Target, a YhcH/YjgK/YiaL family protein: MITFNISQNCHSVDLITRILKHPCLSLDVLSNKATGKYTAEGEDWFYIISEGVTAESINNQAEFHKEYGDIQMVIQGIEMIEFSNLRPDREEINTQATAPDLFFIPAHQTQSKVILNEGDYAVFYPSEIHKPMCNTADGSHHVKKVVVKFPCKLFFEPTLSL

Starting nanobody, numbered sequentially along its chain: QVQLVESGGGLVQAGGSLKVSCAASGRTFRLLTMAWFRQAPGKEREFVSGIFRDGSTKYADSVKGRFTISRDNTKNTVSLQMDSLKPEDTAVYYCAASFRGIITNSDPDFAVYWGQGTQVTVSS

Folding the sequences together gives this model.
Amino acid sequence: MITFNISQNCHSVDLITRILKHPCLSLDVLSNKATGKYTAEGEDWFYIISEGVTAESINNQAEFHKEYGDIQMVIQGIEMIEFSNLRPDREEINTQATAPDLFFIPAHQTQSKVILNEGDYAVFYPSEIHKPMCNTADGSHHVKKVVVKFPCKLFFEPTLSL
Amino acid sequence: QVQLVESGGGLVQAGGSLKVSCAASGRTFRLLTMAWFRQAPGKEREFVSGIFRDGSTKYADSVKGRFTISRDNTKNTVSLQMDSLKPEDTAVYYCAASFRGIITNSDPDFAVYWGQGTQVTVSS
Repeated sequence: MITFNISQNCHSVDLITRILKHPCLSLDVLSNKATGKYTAEGEDWFYIISEGVTAESINNQAEFHKEYGDIQMVIQGIEMIEFSNLRPDREEINTQATAPDLFFIPAHQTQSKVILNEGDYAVFYPSEIHKPMCNTADGSHHVKKVVVKFPCKLFFEPTLSL
Repeated sequence: QVQLVESGGGLVQAGGSLKVSCAASGRTFRLLTMAWFRQAPGKEREFVSGIFRDGSTKYADSVKGRFTISRDNTKNTVSLQMDSLKPEDTAVYYCAASFRGIITNSDPDFAVYWGQGTQVTVSS
């Protein structure tokens, strides 16, 4: 997990830095763009702009991915993301709530926290457990956010094979 | 575990009104973001309206001012009141839900639970 603000000239990983320098991911462009799923010409990553309302952590579900890493950035508002340093257990997966490359683990306890303000981002690689859209101590927030999905294959332990 | 069942579809003349409803099973309804999508023959499924956990709403531009989404957390239902119906509103209307607390207009993959759909036909 990596976290920075888009406005600073900080370099964490060459790939993440190159993606975030793309003109389509500037806050001005993202702020004026409708929610939806988008591609960038000539790139192997895509991005999703969404809007939502945060809730108490107990009312959200932890998740992970297998094929893509996430860059999760706040465009407007404030989001708290809980996360865990543990790897997912196959027995924790909610098999009745599935979408492409999305696995929910509702019983998993996420004890670590990151608070994202406008332009802050966090990177979650495949198998990294995160619970997005959580309230801060100040309560619920409306959030506009982008999730950039970049291809990233990591070796998983056998208990994560689906 | 969430199951969604739509009702209230049917045939209506242009300019008329119709209400479609969605009943959700389970005790988690108040935690869901609820949405309506529609799919006309030969077209991709498109976002119509959504309602967040706090009751705030979102509408596609094509239905703003004509459609009203509402939810009843005591009955576990979400409803779409459709007024001033046009022939182009003819579609199968799908109820959708997500635990993620988000809506994205162009990506139905964010909705994790789907109903079977209800047909709405608007005759000219």

All structures were computed rather than measured, so every effect on binding is a prediction.

## Variant 1: R100K

The mutation R100K left the binder's predicted hold on the target neither tighter nor looser. In CDR3, Arg100 had formed a salt bridge with target Glu63 and rested against target Leu102 and Phe104. Lysine gave up only the Leu102 contact, suggesting that another long, positively charged side chain could do much the same job. The starting sequence remained the working design.

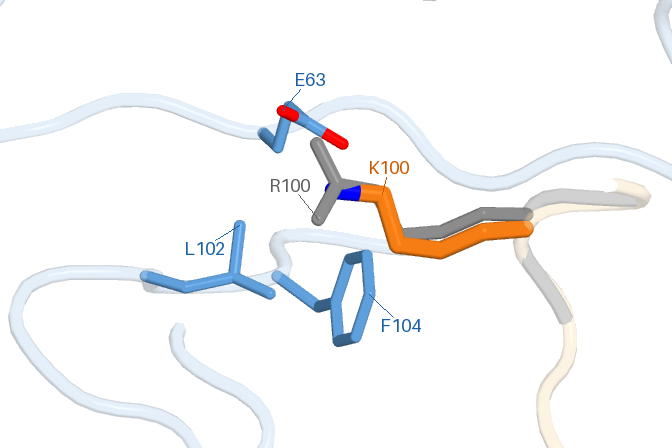
Binder mutation R100K, with the old side chain in gray, the new one in orange, and target Glu63, Leu102 and Phe104 in blue. Throughout, dashed lines are the polar contacts of just the one model drawn; the text follows the consensus of the predictions, so the two can differ.

## Variant 2: D54V and R100K

In the model, D54V with R100K made the binder less sticky toward the target. Valine preserved the contact between CDR2 position 54 and target Val53 but could not reproduce the aspartate's hydrogen bond to target His142. Lys100 behaved as it had alone, when it was neutral, so D54V was the likely cause. Neither mutation was kept.

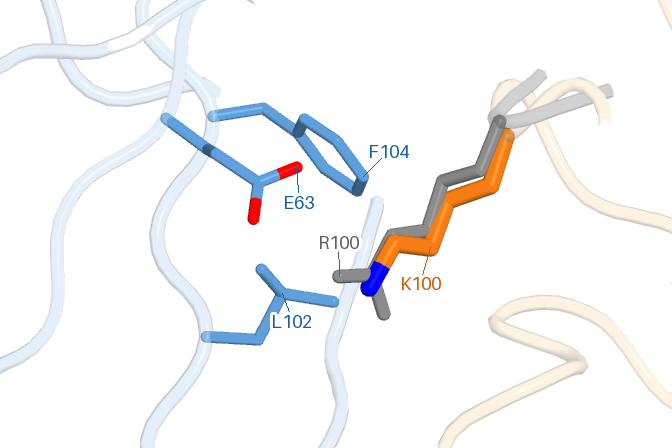
Binder mutation R100K beside target Glu63, Leu102 and Phe104.

## Variant 3: F99L

According to the structural model, F99L increased binding to the target. Phe99 of CDR3 had lain against target Gln61, whereas leucine met target Phe104, and neighboring binder Arg100 lost contact with target Leu102. A medium-sized aliphatic side chain may have fitted beside the target's aromatic ring better than a bulky, rigid one. F99L entered the working design.

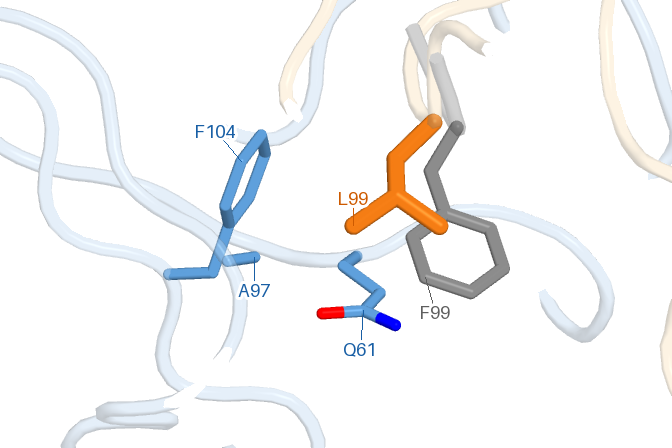
Binder mutation F99L with target Gln61, Ala97 and Phe104.

## Variant 4: V112D

The V112D form was predicted to perform on a par with the working design. Val112 of CDR3 had touched target Ala97 and Thr98, while aspartate touched target Phe104. Binder Arg100 regained target Leu102 but lost its salt bridge to target Glu63. These exchanges may have offset one another, and valine was retained.

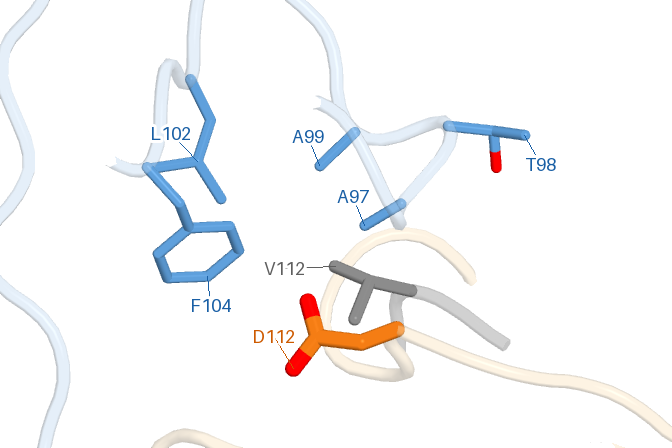
Binder mutation V112D near target Ala97, Thr98 and Phe104.

## Variant 5: D54T and T104V

Relative to the working design, D54T with T104V greatly weakened the computed association. Binder Thr54 stayed against target Val53 without the hydrogen bond to target His142. In CDR3, Val104 still contacted target Gly36 and Ile48, but with a methyl in place of threonine's hydroxyl it could only touch target Ser50, to which Thr104 had hydrogen-bonded. Either polar loss could have contributed, and the pair was discarded.

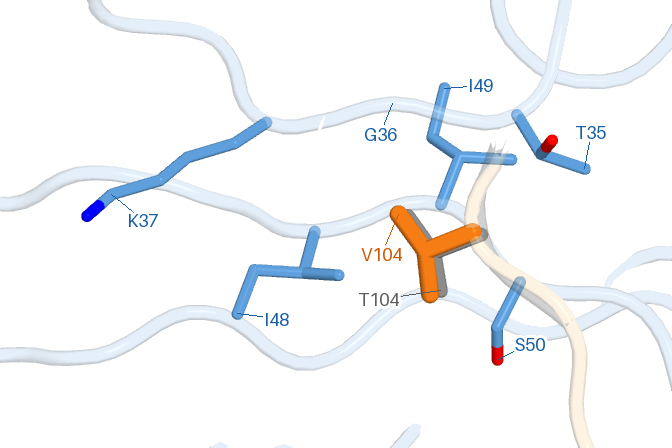
Binder mutation T104V among target Gly36, Ile48 and Ser50.

## Variant 6: G101I

With G101I, the binder's predicted hold became far looser. Gly101 of CDR3 had made a backbone-to-backbone hydrogen bond with target Val53. The variant could not be placed reliably on the target, so its contacts were unknown, but such a close approach of the main chains plausibly left no room for a branched side chain. Glycine was retained.

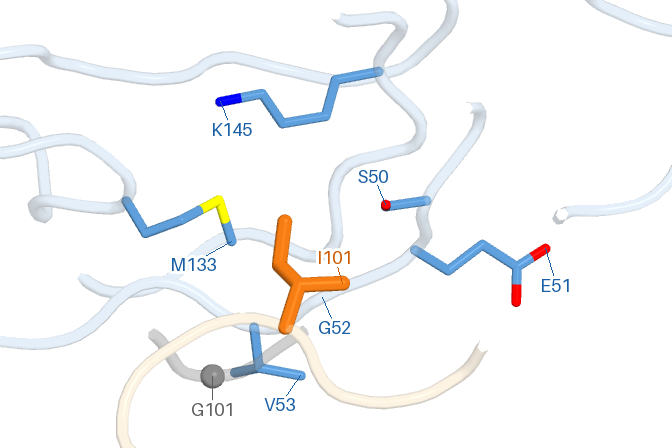
Binder mutation G101I, superimposed on the earlier design's pose, with target Gly52, Val53 and Met133.

## Variant 7: R100Y and D107E

As modeled, R100Y with D107E rendered the binder much less sticky. Binder Tyr100 replaced the salt bridge to target Glu63 with a hydrogen bond, kept target Phe104 and reached target Pro132. In CDR3, Glu107 lay against target Lys37 just as aspartate had. Elsewhere, binder Phe52 and Ser56 gained contact with target His142, but binder Thr104 lost target Gly36, Ile48 and Ser50. The missing charge pair and the disengaged threonine were plausible causes, although neither mutation was isolated. Both were dropped.

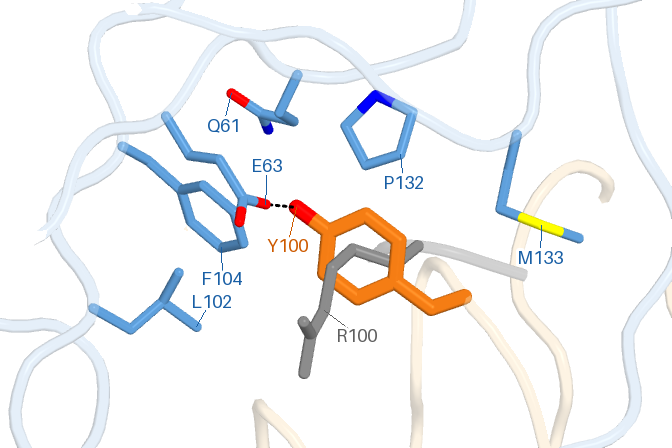
Binder mutation R100Y with target Glu63, Phe104 and Pro132.

## Variant 8: L31H

The structural model indicated that L31H increased binding. Leu31 of CDR1 had simply rested against target Asn59, and histidine added a hydrogen bond while preserving that contact. A polar ring probably suited the asparagine amide better than a hydrocarbon did. Binder Leu99 also picked up target Gln61. L31H joined F99L in the working design.

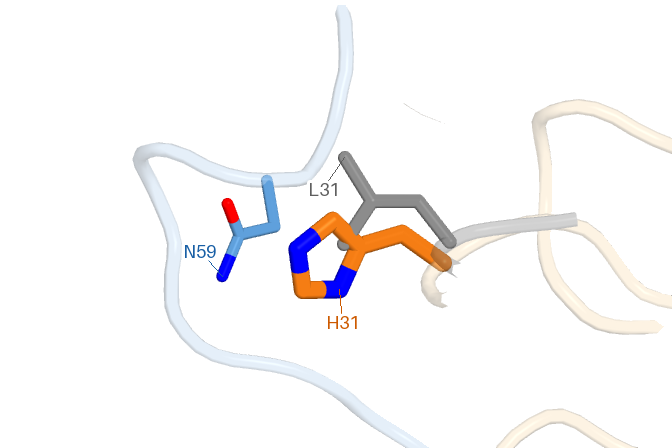
Binder mutation L31H beside target Asn59.

## Variant 9: G101L

Against the target, the G101L form was predicted to perform far worse than the working design. Leucine kept the backbone hydrogen bond to target Val53 and added contact with target Ala55. However, binder Arg53 in CDR2 lost its hydrogen bonds to the target's Val53 backbone and Asn60, and binder His31 lost its bond to target Asn59. The added bulk appeared to crowd the neighboring loops, and the mutation was rejected.

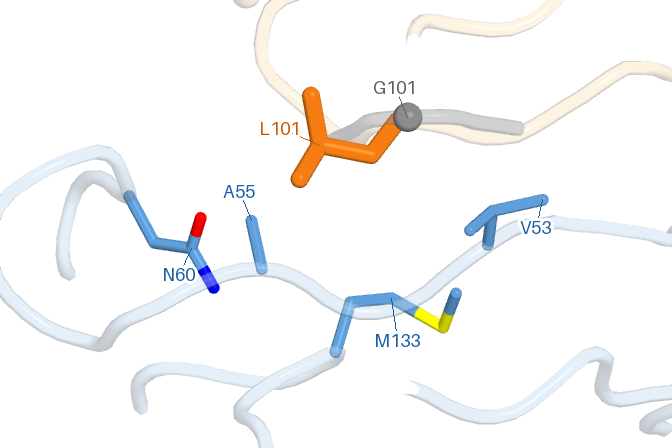
Binder mutation G101L with target Val53, Ala55 and Asn60.

## Variant 10: V112D

Relative to the working design, which now carried His31, V112D did not appreciably alter the predicted association. Binder Val112 had contacted target Ala97, Thr98 and Phe104, with a main-chain hydrogen bond to Thr98. Aspartate kept Phe104 and a backbone hydrogen bond to Thr98. Binder Tyr113 lost target Ala97, while binder Arg100 gained target Leu102. Position 112 again seemed tolerant, and the mutation was not adopted.

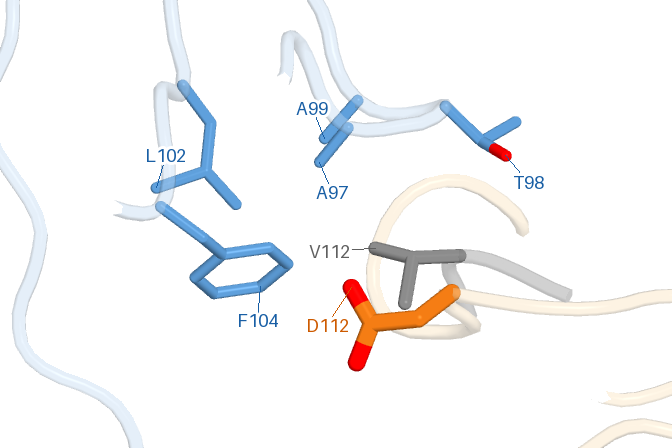
Binder mutation V112D alongside target Ala97, Thr98 and Phe104.

## Variant 11: G101T

The mutation G101T greatly loosened the binder's computed hold. Threonine preserved the main-chain pairing with target Val53 and made a further hydrogen bond to that residue's backbone, but binder Arg53 lost its own bond there. Together with the isoleucine and leucine results, this suggested that the site lacked space for a side chain of this size, polar or not. Gly101 stayed in the working design.

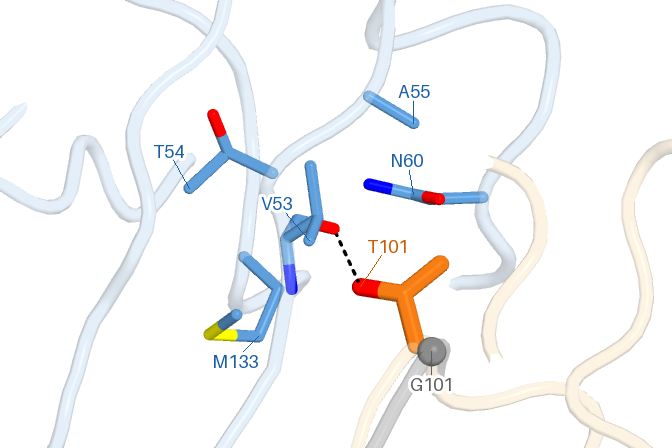
Binder mutation G101T near target Val53, Thr54 and Ala55.

## Variant 12: N105K

In the model, N105K made the binder far less sticky toward the target. Asn105 of CDR3 had hydrogen-bonded to target Thr35 through its backbone and side chain, whereas lysine only grazed target Thr35 and Glu51. The whole binder shifted: its His31 left target Asn59, its Phe52 traded target Glu51 for Ala55 and Asn59, and its Arg53 also met Asn59. The long, charged side chain may have been incompatible with the original placement. It was not kept.

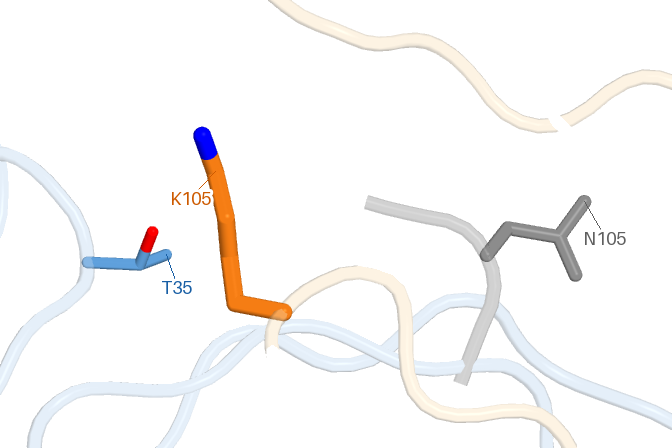
Binder mutation N105K beside target Thr35, with the old binder superimposed on the new pose.

## Variant 13: D109L and Y113W

According to the structural model, the CDR3 mutations D109L and Y113W together sharply decreased binding. Leucine kept the aspartate's contact with target Pro100 and added target Phe46. Binder Tyr113 had hydrogen-bonded to target Asn94 and lain against target Gln96 and Ala97, but tryptophan merely brushed target Thr98. Binder Thr104 also lost target Gly36 and Ile48, and binder Leu99 lost target Gln61. New contacts with target Ser50, Gly52 and Leu102 apparently did not compensate. The effects could not be separated, and both mutations were discarded.

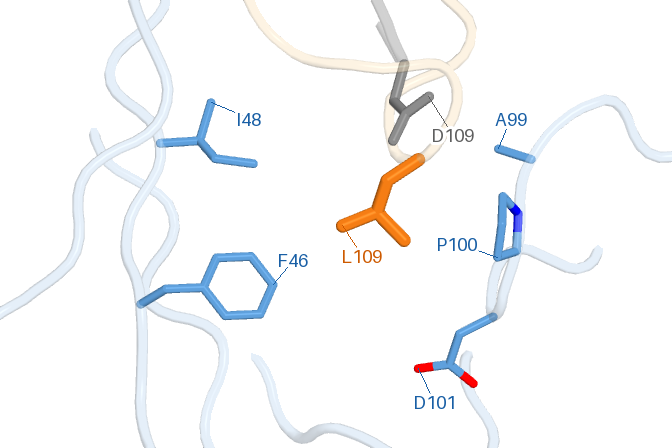
Binder mutation D109L with target Phe46, Ile48 and Pro100.

## Variant 14: L99A and R100K

The form carrying L99A and R100K was predicted to perform worse than the working design. Alanine kept the leucine's contact with target Phe104 but no longer reached target Gln61, and binder Val112 and Tyr113 lost target Ala97. Lysine also kept Phe104 and formed a salt bridge to target Glu63, which arginine lacked in the current model. Since R100K had been neutral in the starting design, shortening binder residue 99 was the likelier cause. Neither mutation was carried forward.

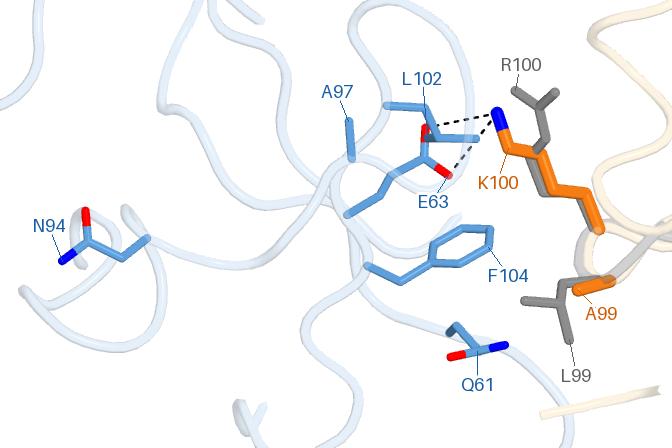
Binder mutations L99A and R100K with target Gln61, Glu63 and Phe104.

## Variant 15: L99W

Compared with the working design, L99W greatly weakened the predicted association. Leucine had spanned target Gln61 and Phe104, whereas tryptophan touched only Gln61, and binder Arg100 regained target Leu102. This resembled the arrangement with the original phenylalanine, supporting the inference that aromatic bulk fitted poorly here. Leucine was retained.

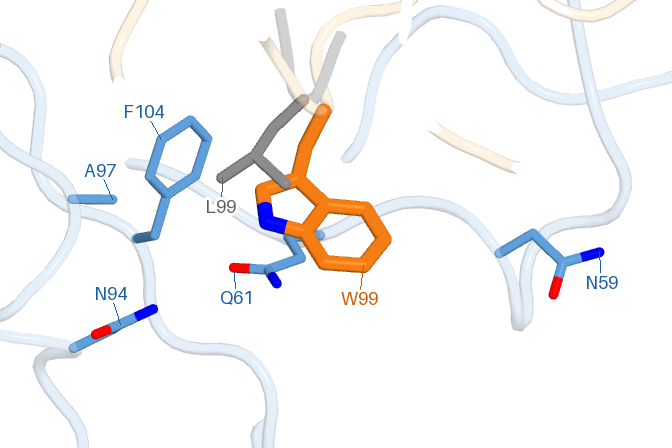
Binder mutation L99W near target Gln61, Asn94 and Phe104.

## Variant 16: I103T and S106E

With I103T and S106E in CDR3, the binder's modeled hold became much looser. Threonine maintained the isoleucine's backbone pairing with target Glu51. Serine had only skimmed target Thr35, Gly36 and Lys37, while glutamate settled against Gly36. Binder Ile102 and Asn105 gained packing against target Gly52 and Thr35, respectively, but binder Thr104 lost target Gly36, Ile48 and its hydrogen bond to Ser50. That disruption may have explained the result, though it could not be assigned to either mutation. Both were dropped.

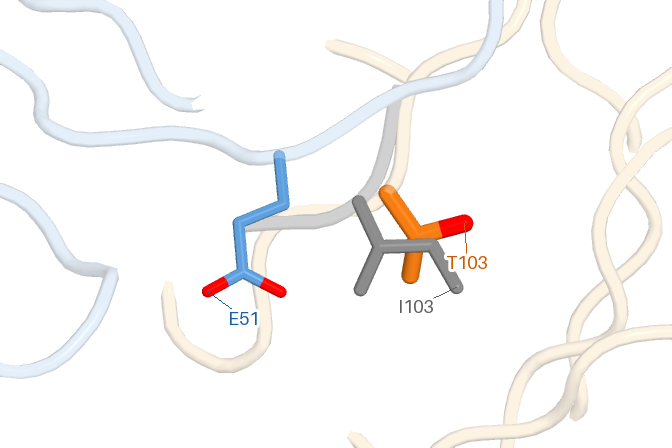
Binder mutation I103T beside target Glu51.

## Variant 17: N105Q and V112H

As modeled, N105Q with V112H rendered the binder stickier toward the target. Glutamine kept the backbone hydrogen bond to target Thr35 but not the asparagine's side-chain bond. Histidine retained target Ala97 and Phe104 while giving up valine's interactions with target Thr98. Binder Arg100 regained target Leu102, and binder Lys58 lost its hydrogen bond to target Thr35. The contacts did not explain the improvement, and neither mutation was tested alone. Both entered the working design.

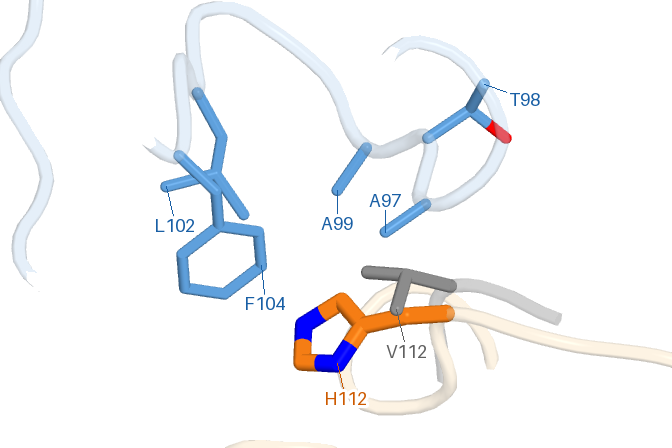
Binder mutation V112H with target Ala97, Thr98 and Phe104.

## Final design

The best design overall carried L31H, F99L, N105Q and V112H. It was predicted to bind far better than the starting nanobody, and its interface was modeled with confidence.

Final sequence: QVQLVESGGGLVQAGGSLKVSCAASGRTFRHLTMAWFRQAPGKEREFVSGIFRDGSTKYADSVKGRFTISRDNTKNTVSLQMDSLKPEDTAVYYCAASLRGIITQSDPDFAHYWGQGTQVTVSS

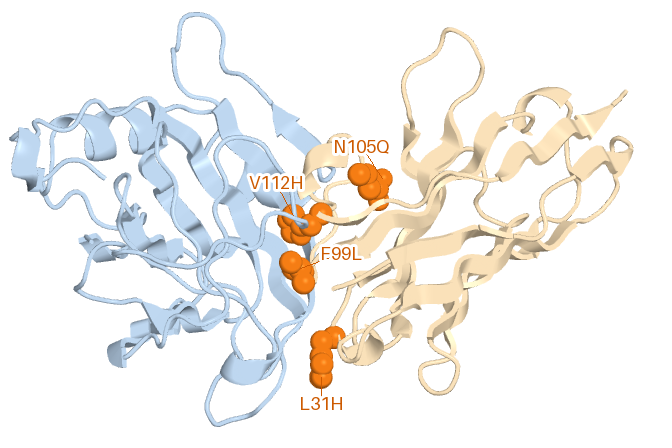
The whole final complex, with the target in pale blue, the binder in pale orange and the side chains that differ from the start as orange spheres.

## What the predictions favored

The predictions favored a CDR3 lying closely along a target strand, with binder Gly101 and Ile103 paired through their backbones to target Val53 and Glu51. Position 101 appeared to need glycine. Binder Thr104 offered a hydroxyl to target Ser50 while fitting against target Gly36 and Ile48, and every variant that disturbed this arrangement was predicted to bind far worse, although each carried paired mutations.

Around this core, the models preferred a medium-sized aliphatic residue at binder position 99, beside target Phe104, and a hydrogen-bonding histidine at binder position 31, facing target Asn59. Arginine or lysine served at binder position 100, near target Glu63. Binder position 112 tolerated varied chemistry, and histidine there was favored jointly with glutamine at 105. Less direct evidence supported keeping binder Arg53, Asp54 and Tyr113.

The changes to avoid in the binder, on these predictions, were added bulk at 101, lysine at 105, large aromatics and probably alanine at 99, and mutations that pulled Thr104 away from the target.